Interviewer: The target is a jacalin-type lectin domain-containing protein from Canna indica: MASEGVMPQGPWGGNRGDVWDMGTANHISNIRIYHIDVVNGISITYDNGQTFNQGQTSDLQFKELKLSDGEYVNKISGRFQYKFNENVILTQLSLATNKGQNIATPDQAGNTFSLTSEAGHKVVGFFGVTNKPSIALAAIGVNVMAT

The starting nanobody, numbered sequentially, is: QVQLVESGGGLVQAGDSLRLSCAASGRTSSIKTMAWFRQAPGKEREFVAAIIWSDGSTYYADSVRGRFTISKDNAKNTVNLRMNSLKSEDTAIYYCAAGTTDFSLLLKRARFYNYWGQGTQVTVSS

A model of the two together, with the target as the first chain:
Amino acid sequence: MASEGVMPQGPWGGNRGDVWDMGTANHISNIRIYHIDVVNGISITYDNGQTFNQGQTSDLQFKELKLSDGEYVNKISGRFQYKFNENVILTQLSLATNKGQNIATPDQAGNTFSLTSEAGHKVVGFFGVTNKPSIALAAIGVNVMAT
Amino acid sequence: QVQLVESGGGLVQAGDSLRLSCAASGRTSSIKTMAWFRQAPGKEREFVAAIIWSDGSTYYADSVRGRFTISKDNAKNTVNLRMNSLKSEDTAIYYCAAGTTDFSLLLKRARFYNYWGQGTQVTVSS
């Protein structure tokens, strides 16, 4: 009834802001997590070179995950906490792949969440909530599919 | 996995009432929200009502507010939709859905529900 074989997981974080959903991709080739003292934005690049951006994805430092052929994200974790006076914001986002790569940023305190996909499942997309007016990711979730 | 089975659909006349039920089974401990969606022929599936399991908060589409009531039975892992003052525009297949999030921002979007029933037909004749 939903997209065949795709299941949303999460989101984790805060329930205040603007909802976004990249949908699903055949293959994600690159992910950037933009940050200062919180997770400010995310950029996701498909194999066709198109990029999906949410939050603040310019003029900030980032950590980058370059995905090779056959490589996919199979674990997401992170932290969230009250920031900006009352809003729950992601204070860390961590991603790991089936080929042993991982990235995590920033290193801040917060309530933890973790999802390790079951064997044979991969992250095929992201959705979440972007906080405003202080632009940051309030929440993140993933679409997963059996490989 | 979670299985959802709807029941209670049928043919009724405009103005009548009808009660739908949805029984959830399997790994139900992860469910935070249950909802009803409907789909009329040739139209997109649309939100009808949702209930958050932990605190019983309810949400309704504008087209059904005041006429439909969603409720839950914790002991039986069921959700019900009581439909009063039915109109021909309510004719549709009604689907039960269950999700693992209680984010109110997401509850009206079918995309964010993990499990779906097979549907039950409701037909309202004039």
């Amino acid at each position: 009834m939903a997209s065949e074989g795709v299941m949303p997981q999460g989101p984790w974080g805060g329930n205040r802001g603007d909802v976004w959903d990249m949908g699903t991709a055949n293959h994600i080739s690159n992910i950037r997590i933009y940050h200062i003292d919180v997770v400010n934005g995310i950029s996701i690049t498909y194999d066709n070179g198109q990029t999906f951006n949410q939050g603040q994805t310019s003029d900030l430092q980032f950590k980058e995950l370059k995905l090779s052929d056959g490589e996919y994200v199979n674990k997401i974790s992170g932290r969230f906490q009250y920031k900006f006076n009352e809003n729950v914001i992601l204070t860390q986002l961590s991603l790991a792949t089936n080929k042993g790569q991982n990235i995590a940023t920033p290193d801040q305190a917060g309530n933890t969440f973790s999802l390790t996909s079951e064997a044979g499942h991969k992250v095929v997309g992201f959705f979440g909530v972007t906080n405003k007016p202080s632009i940051a990711l309030a929440a993140i979730g993933v679409n997963v599919m059996a490989t | 996995q979670v299985q959802l089975v709807e029941s209670g659909g049928g043919l009724v006349q405009a103005g009548d009432s009808l009660r739908l039920s949805c029984a959830a089974s399997g790994r139900t401990s992860s469910i935070k929200t249950m909802a009803w969606f409907r789909q009329a022929p040739g139209k997109e599936r649309e939100f009808v009502a949702a209930i958050i399991w932990s605190d019983g908060s309810t949400y309704y589409a504008d087209s059904v507010r005041g006429r439909f009531t969603i409720s839950k039975d914790n002991a039986k892992n069921t959700v019900n939709l009581r439909m009063n003052s039915l109109k021909s525009e309510d004719t549709a297949i009604y689907y039960c859905a269950a999700g693992t999030t209680d984010f109110s921002l997401l509850l009206k979007r079918a995309r964010f529900y993990n499990y779906w029933g097979q549907g039950t037909q409701v037909t309202v004749s004039s």

Designer: All structures and effects on binding here are computed, not measured.

Interviewer: In the nanobody's CDR3, R111 forms a salt bridge with the target's D21 and a hydrogen bond with its N143, while Y115 has no steady contact. R111L/Y115R would impair recognition. True?

Designer: True, recognition is predicted to suffer greatly, and no reliable pose emerges. Leucine can make neither of R111's polar contacts, a plausible cause, though Y115R may contribute.

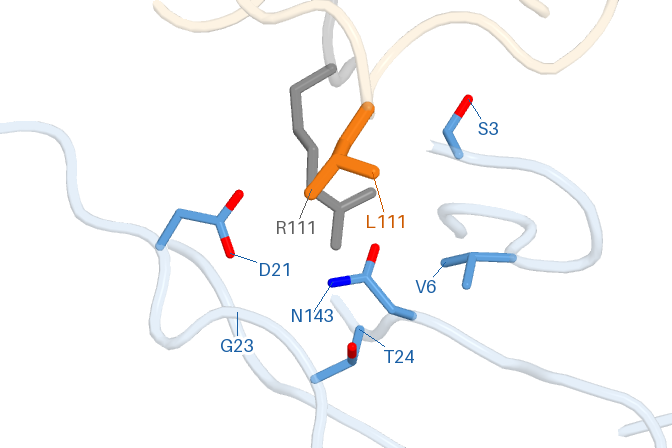
R111L near target D21 and N143, with the old side chain gray, the new one orange and target residues blue. Here and below, any dashes link polar atoms that lie close in one sampled model; the description keeps to bonds found in a majority of the models.

Interviewer: CDR3's F103 rests against the target's P11, G13, G14, N15 and A139. With F103V, is binding predicted to drop?

Designer: Yes, steeply, with no dependable placement on the target. Valine probably covers too little of this glycine-rich loop to replace the ring unaided.

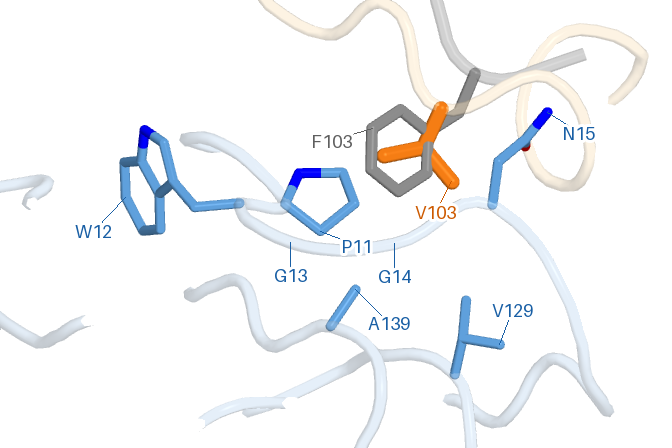
F103V beside the target's P11 to N15 and A139.

Interviewer: The nanobody's F112 lies against the target's F127. Would F112W disrupt binding?

Designer: Yes, predicted binding weakens, and the pose becomes uncertain. Tryptophan is still aromatic, but its larger ring may fit poorly there.

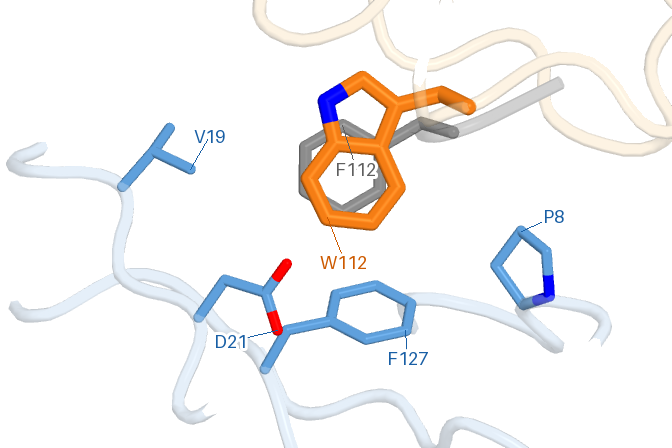
F112W near target F127, P8 and D21.

Interviewer: Back to F103 on the target's loop, now with L106, which touches the target's P11 and V19. Gain, loss or no change from F103V/L106F?

Designer: A predicted gain, making this the best design so far. V103 keeps only P11 and N15, but F106 adds the target's F127, G128 and V129 to leucine's contacts. The nanobody's T100 and T101 gain hydrogen bonds to the target backbone at G10 and P11, while its R45 leaves the target's M1 and its L105 loses a backbone bond to N15. Since F103V alone fares badly, L106F makes the difference, probably by covering more hydrophobic surface.

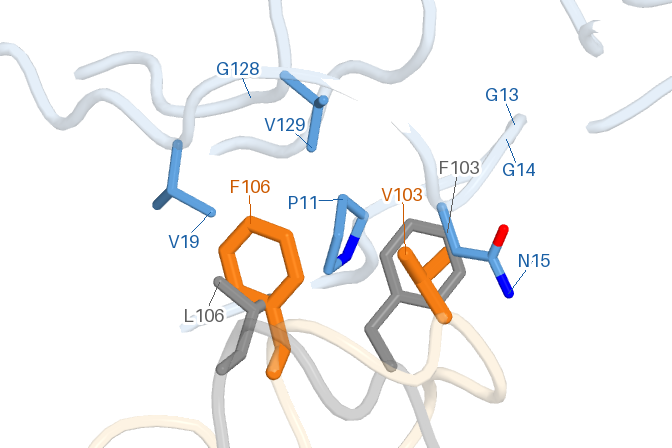
F103V/L106F around target P11, N15, V19, G128 and V129.

Interviewer: In that design, L105 touches the target's N15, V19 and V129, and N114 contacts the target's P8, hydrogen bonding to its backbone. After L105A/N114Q, does binding go down?

Designer: Yes, far down in the prediction. Q114 keeps the hydrogen bond but not the packing, and A105 only grazes N15 and V19. Losing leucine's bulk is a likely cause, though the replacements cannot be separated.

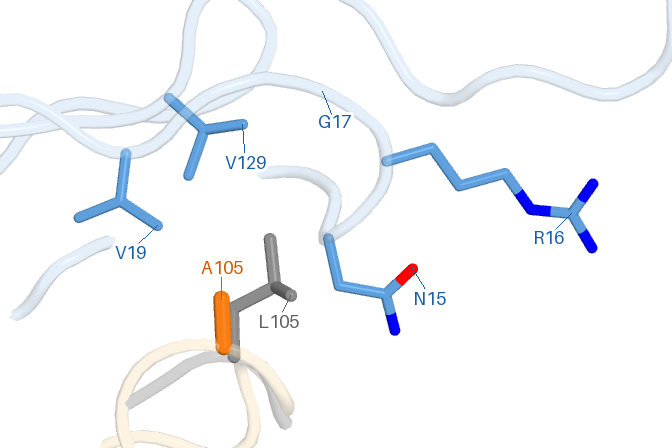
L105A near target N15, V19 and V129.

Interviewer: R111 still engages the target's D21 and N143. R111K would impair recognition. True?

Designer: Not true; predicted recognition stays about level, so the best design so far keeps arginine. Lysine retains the salt bridge but drops the N143 bond, and framework R45 regains the target's M1. The charge seems to matter more than the extra bond.

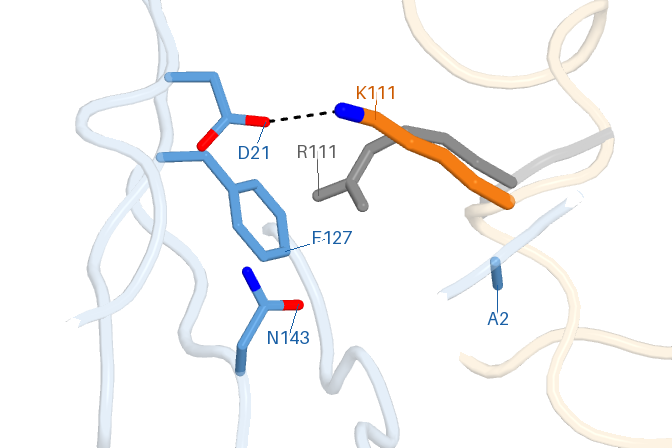
R111K near target D21 and N143.

Interviewer: V103 touches the target's P11 and N15, and S104 hydrogen bonds to that N15. Assuming V103Q/S104T, is binding predicted to drop?

Designer: Yes, sharply. Q103 bonds to the target backbone at P11 and G13, but T104 has no steady contact, and the backbone bonds from T100 and T101 disappear. The new bonds apparently cannot repay those losses.

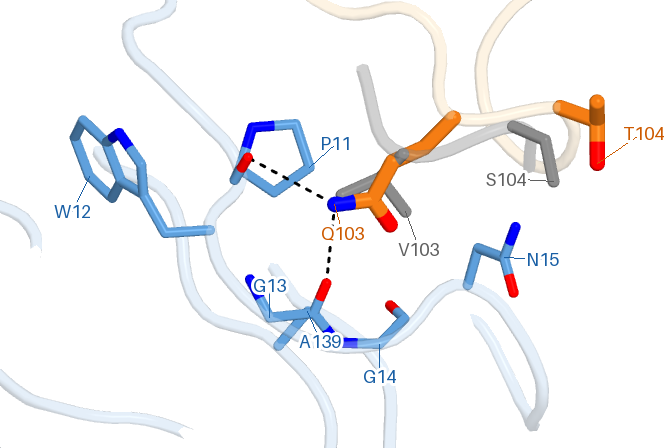
V103Q/S104T along the target's P11 to N15.

Interviewer: T101 sits against the target's G10 and P11, bonding to the P11 backbone, and F112 meets the target's F127. Would T101V/F112R disrupt binding?

Designer: Yes, severely, by the prediction, which settles on no convincing pose. Valine lacks threonine's hydroxyl, and arginine puts a charge where two rings met. Either could be responsible.

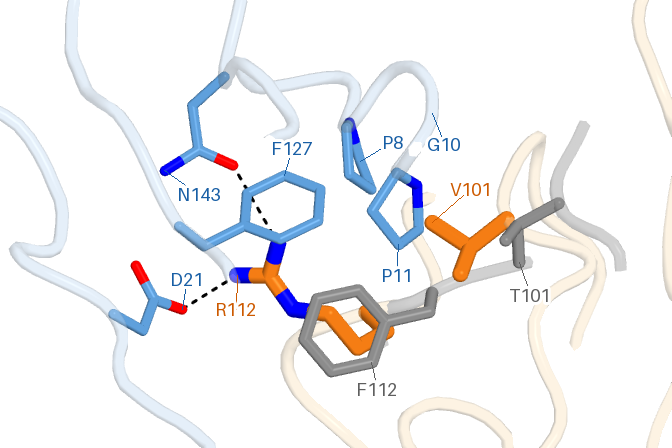
T101V/F112R near target G10, P11 and F127.

Interviewer: N114 still touches the target's P8 and bonds to its backbone. Gain, loss or no change from N114P?

Designer: A computed gain, and this mutant becomes the best design so far. Proline gives up the hydrogen bond and nestles against the target's M7 and P8. Its nonpolar ring probably suits those side chains, and it may also stiffen CDR3.

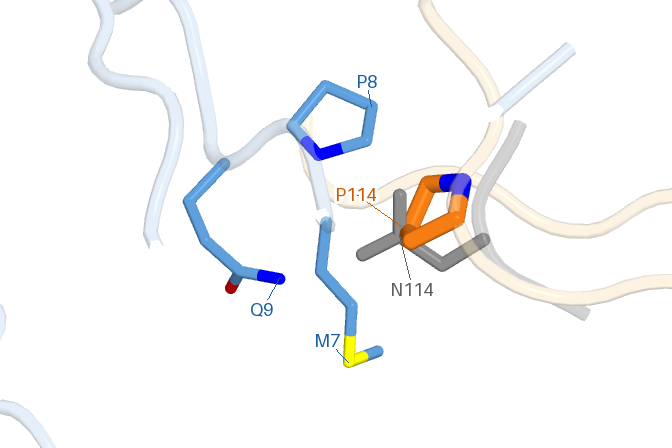
N114P beside target M7, P8 and Q9.

Interviewer: F106 spans the target's P11, V19 and F127 to V129. After F106P, does binding go down?

Designer: Yes, the predicted fall is large, with no trustworthy pose. Proline likely cannot reach across that patch and may distort the nanobody's loop.

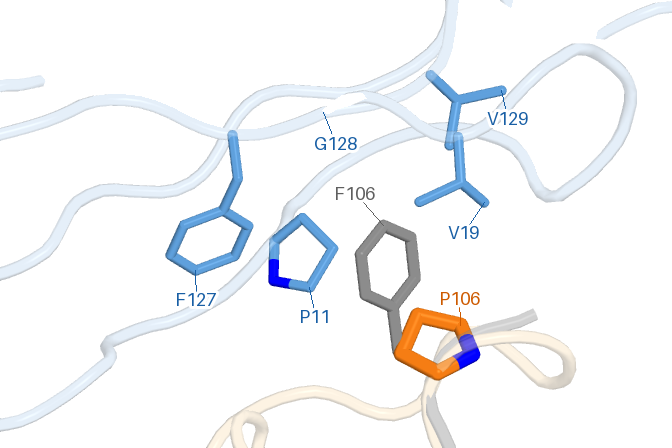
F106P laid onto the earlier design's pose, near target P11, V19 and F127 to V129.

Interviewer: K32, in CDR1, just brushes the target's W12, and V103 touches its P11 and N15. K32R/V103W would impair recognition. True?

Designer: True, predicted recognition deteriorates greatly, and the nanobody's placement is unclear. Tryptophan might be too bulky alongside F106, but K32R cannot be cleared of blame.

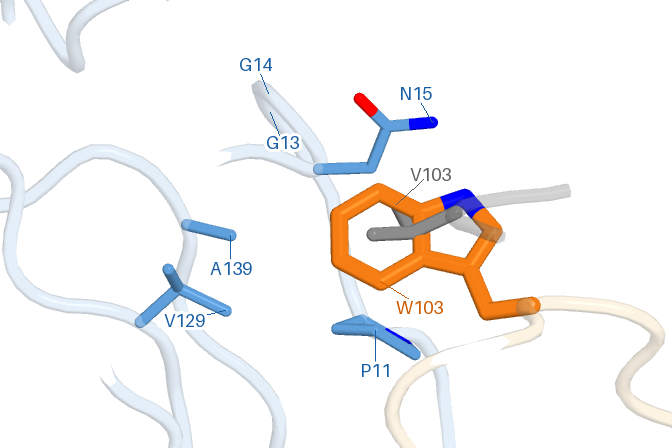
V103W near target P11, G13, G14 and N15.

Interviewer: CDR3's A110 makes only glancing contact with the target's M1. With A110E, is binding predicted to drop?

Designer: Yes. Glutamate finds no steady partner. The nanobody gains contacts with the target's W12 and P8 but loses some with G10 and M7. Those shifts don't clearly explain the decline.

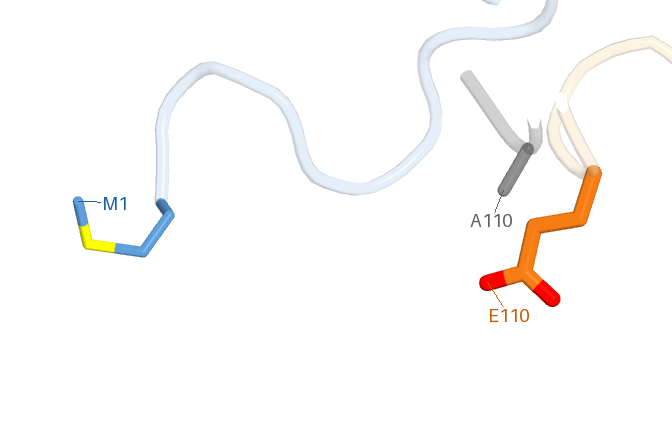
A110E near target M1.

Interviewer: V103 rests on the target's P11 and N15, while R109 now has no steady contact. Would V103Q/R109Y disrupt binding?

Designer: Yes, modelled binding is much weaker. Q103 touches P11 and bonds to the target's G13 backbone, while Y109 merely skims the target's V19. T100 and T101 lose their backbone bonds, as in the other V103Q mutant, which casts suspicion on glutamine without isolating it.

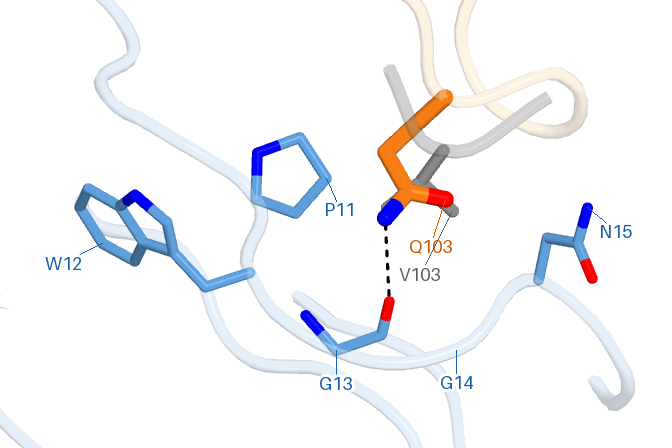
V103Q along the target's P11 to N15.

Interviewer: T101 holds the target's G10 and P11, with a backbone bond to the latter, and R109 remains unengaged. Gain, loss or no change from T101N/R109N?

Designer: A large predicted loss. N101 keeps the packing without the hydrogen bond, and N109 finds no partner. T100 loses its bond too, and P114 leaves the target's M7 and P8. Threonine may help position the loop, although R109N could also matter.

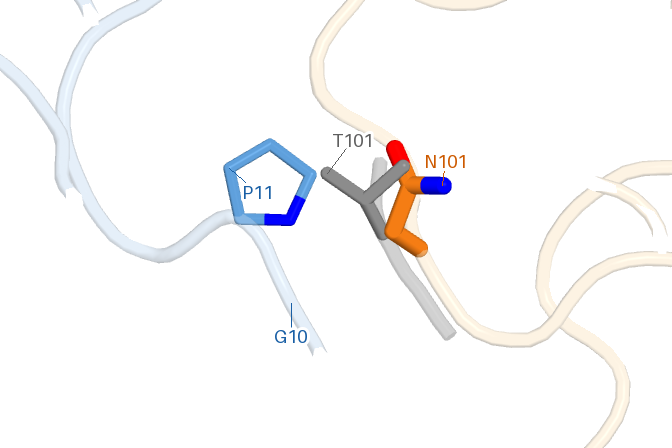
T101N beside target G10 and P11.

Interviewer: F106 covers the target's P11, V19 and F127 to V129. After F106L, does binding go down?

Designer: Yes, predicted binding falls a long way. Leucine reaches only P11 and V19, and R109's regained contact with V19 does not compensate. With valine at 103, the ring's longer reach appears essential.

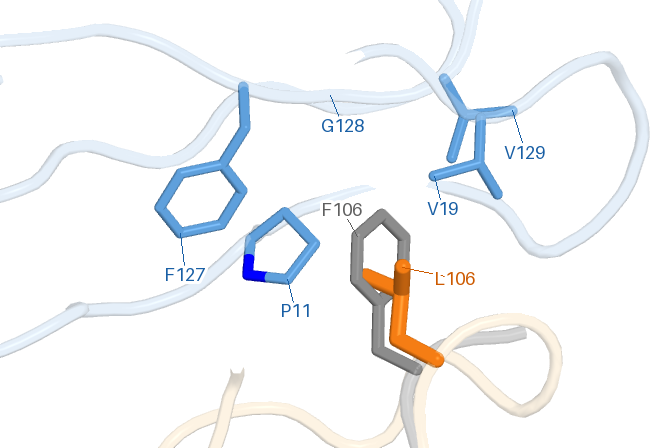
F106L near target P11, V19 and F127 to V129.

Interviewer: Which design is best overall?

Designer: The one carrying F103V/L106F/N114P, predicted to bind far better than the start, with moderate confidence in its interface: QVQLVESGGGLVQAGDSLRLSCAASGRTSSIKTMAWFRQAPGKEREFVAAIIWSDGSTYYADSVRGRFTISKDNAKNTVNLRMNSLKSEDTAIYYCAAGTTDVSLFLKRARFYPYWGQGTQVTVSS

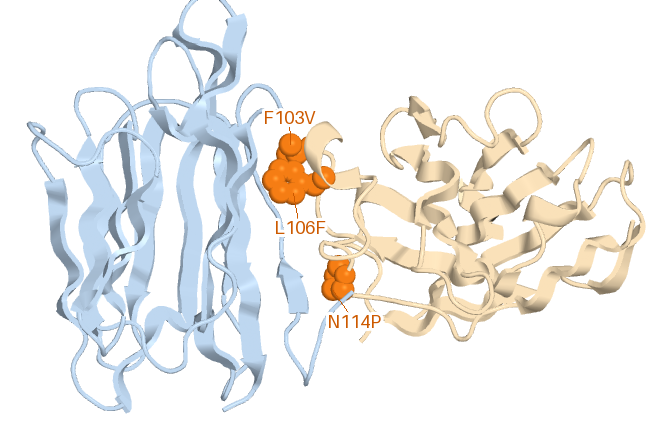
The whole final complex, with the target pale blue, the nanobody pale orange and side chains that differ from the start as orange spheres.

Interviewer: What does this target want from a binder?

Designer: The predictions favor a CDR3 that covers its hydrophobic strand surface. That means phenylalanine at 106 over the target's P11, V19 and F127 to V129, phenylalanine at 112 against F127, proline at 114 against M7 and P8, and probably leucine at 105. Valine serves at 103, but only with F106 in these mutants.

Around that core, they favor a positive charge at 111 for the target's D21, and keeping the small hydroxyl residues T100, T101 and S104, which hydrogen bond to the target's loop at G10, P11 and N15.

They argue against leucine or proline in place of F106, tryptophan at 112 and glutamate at 110. Glutamine and tryptophan at 103 also look unpromising, though both appear only alongside other replacements.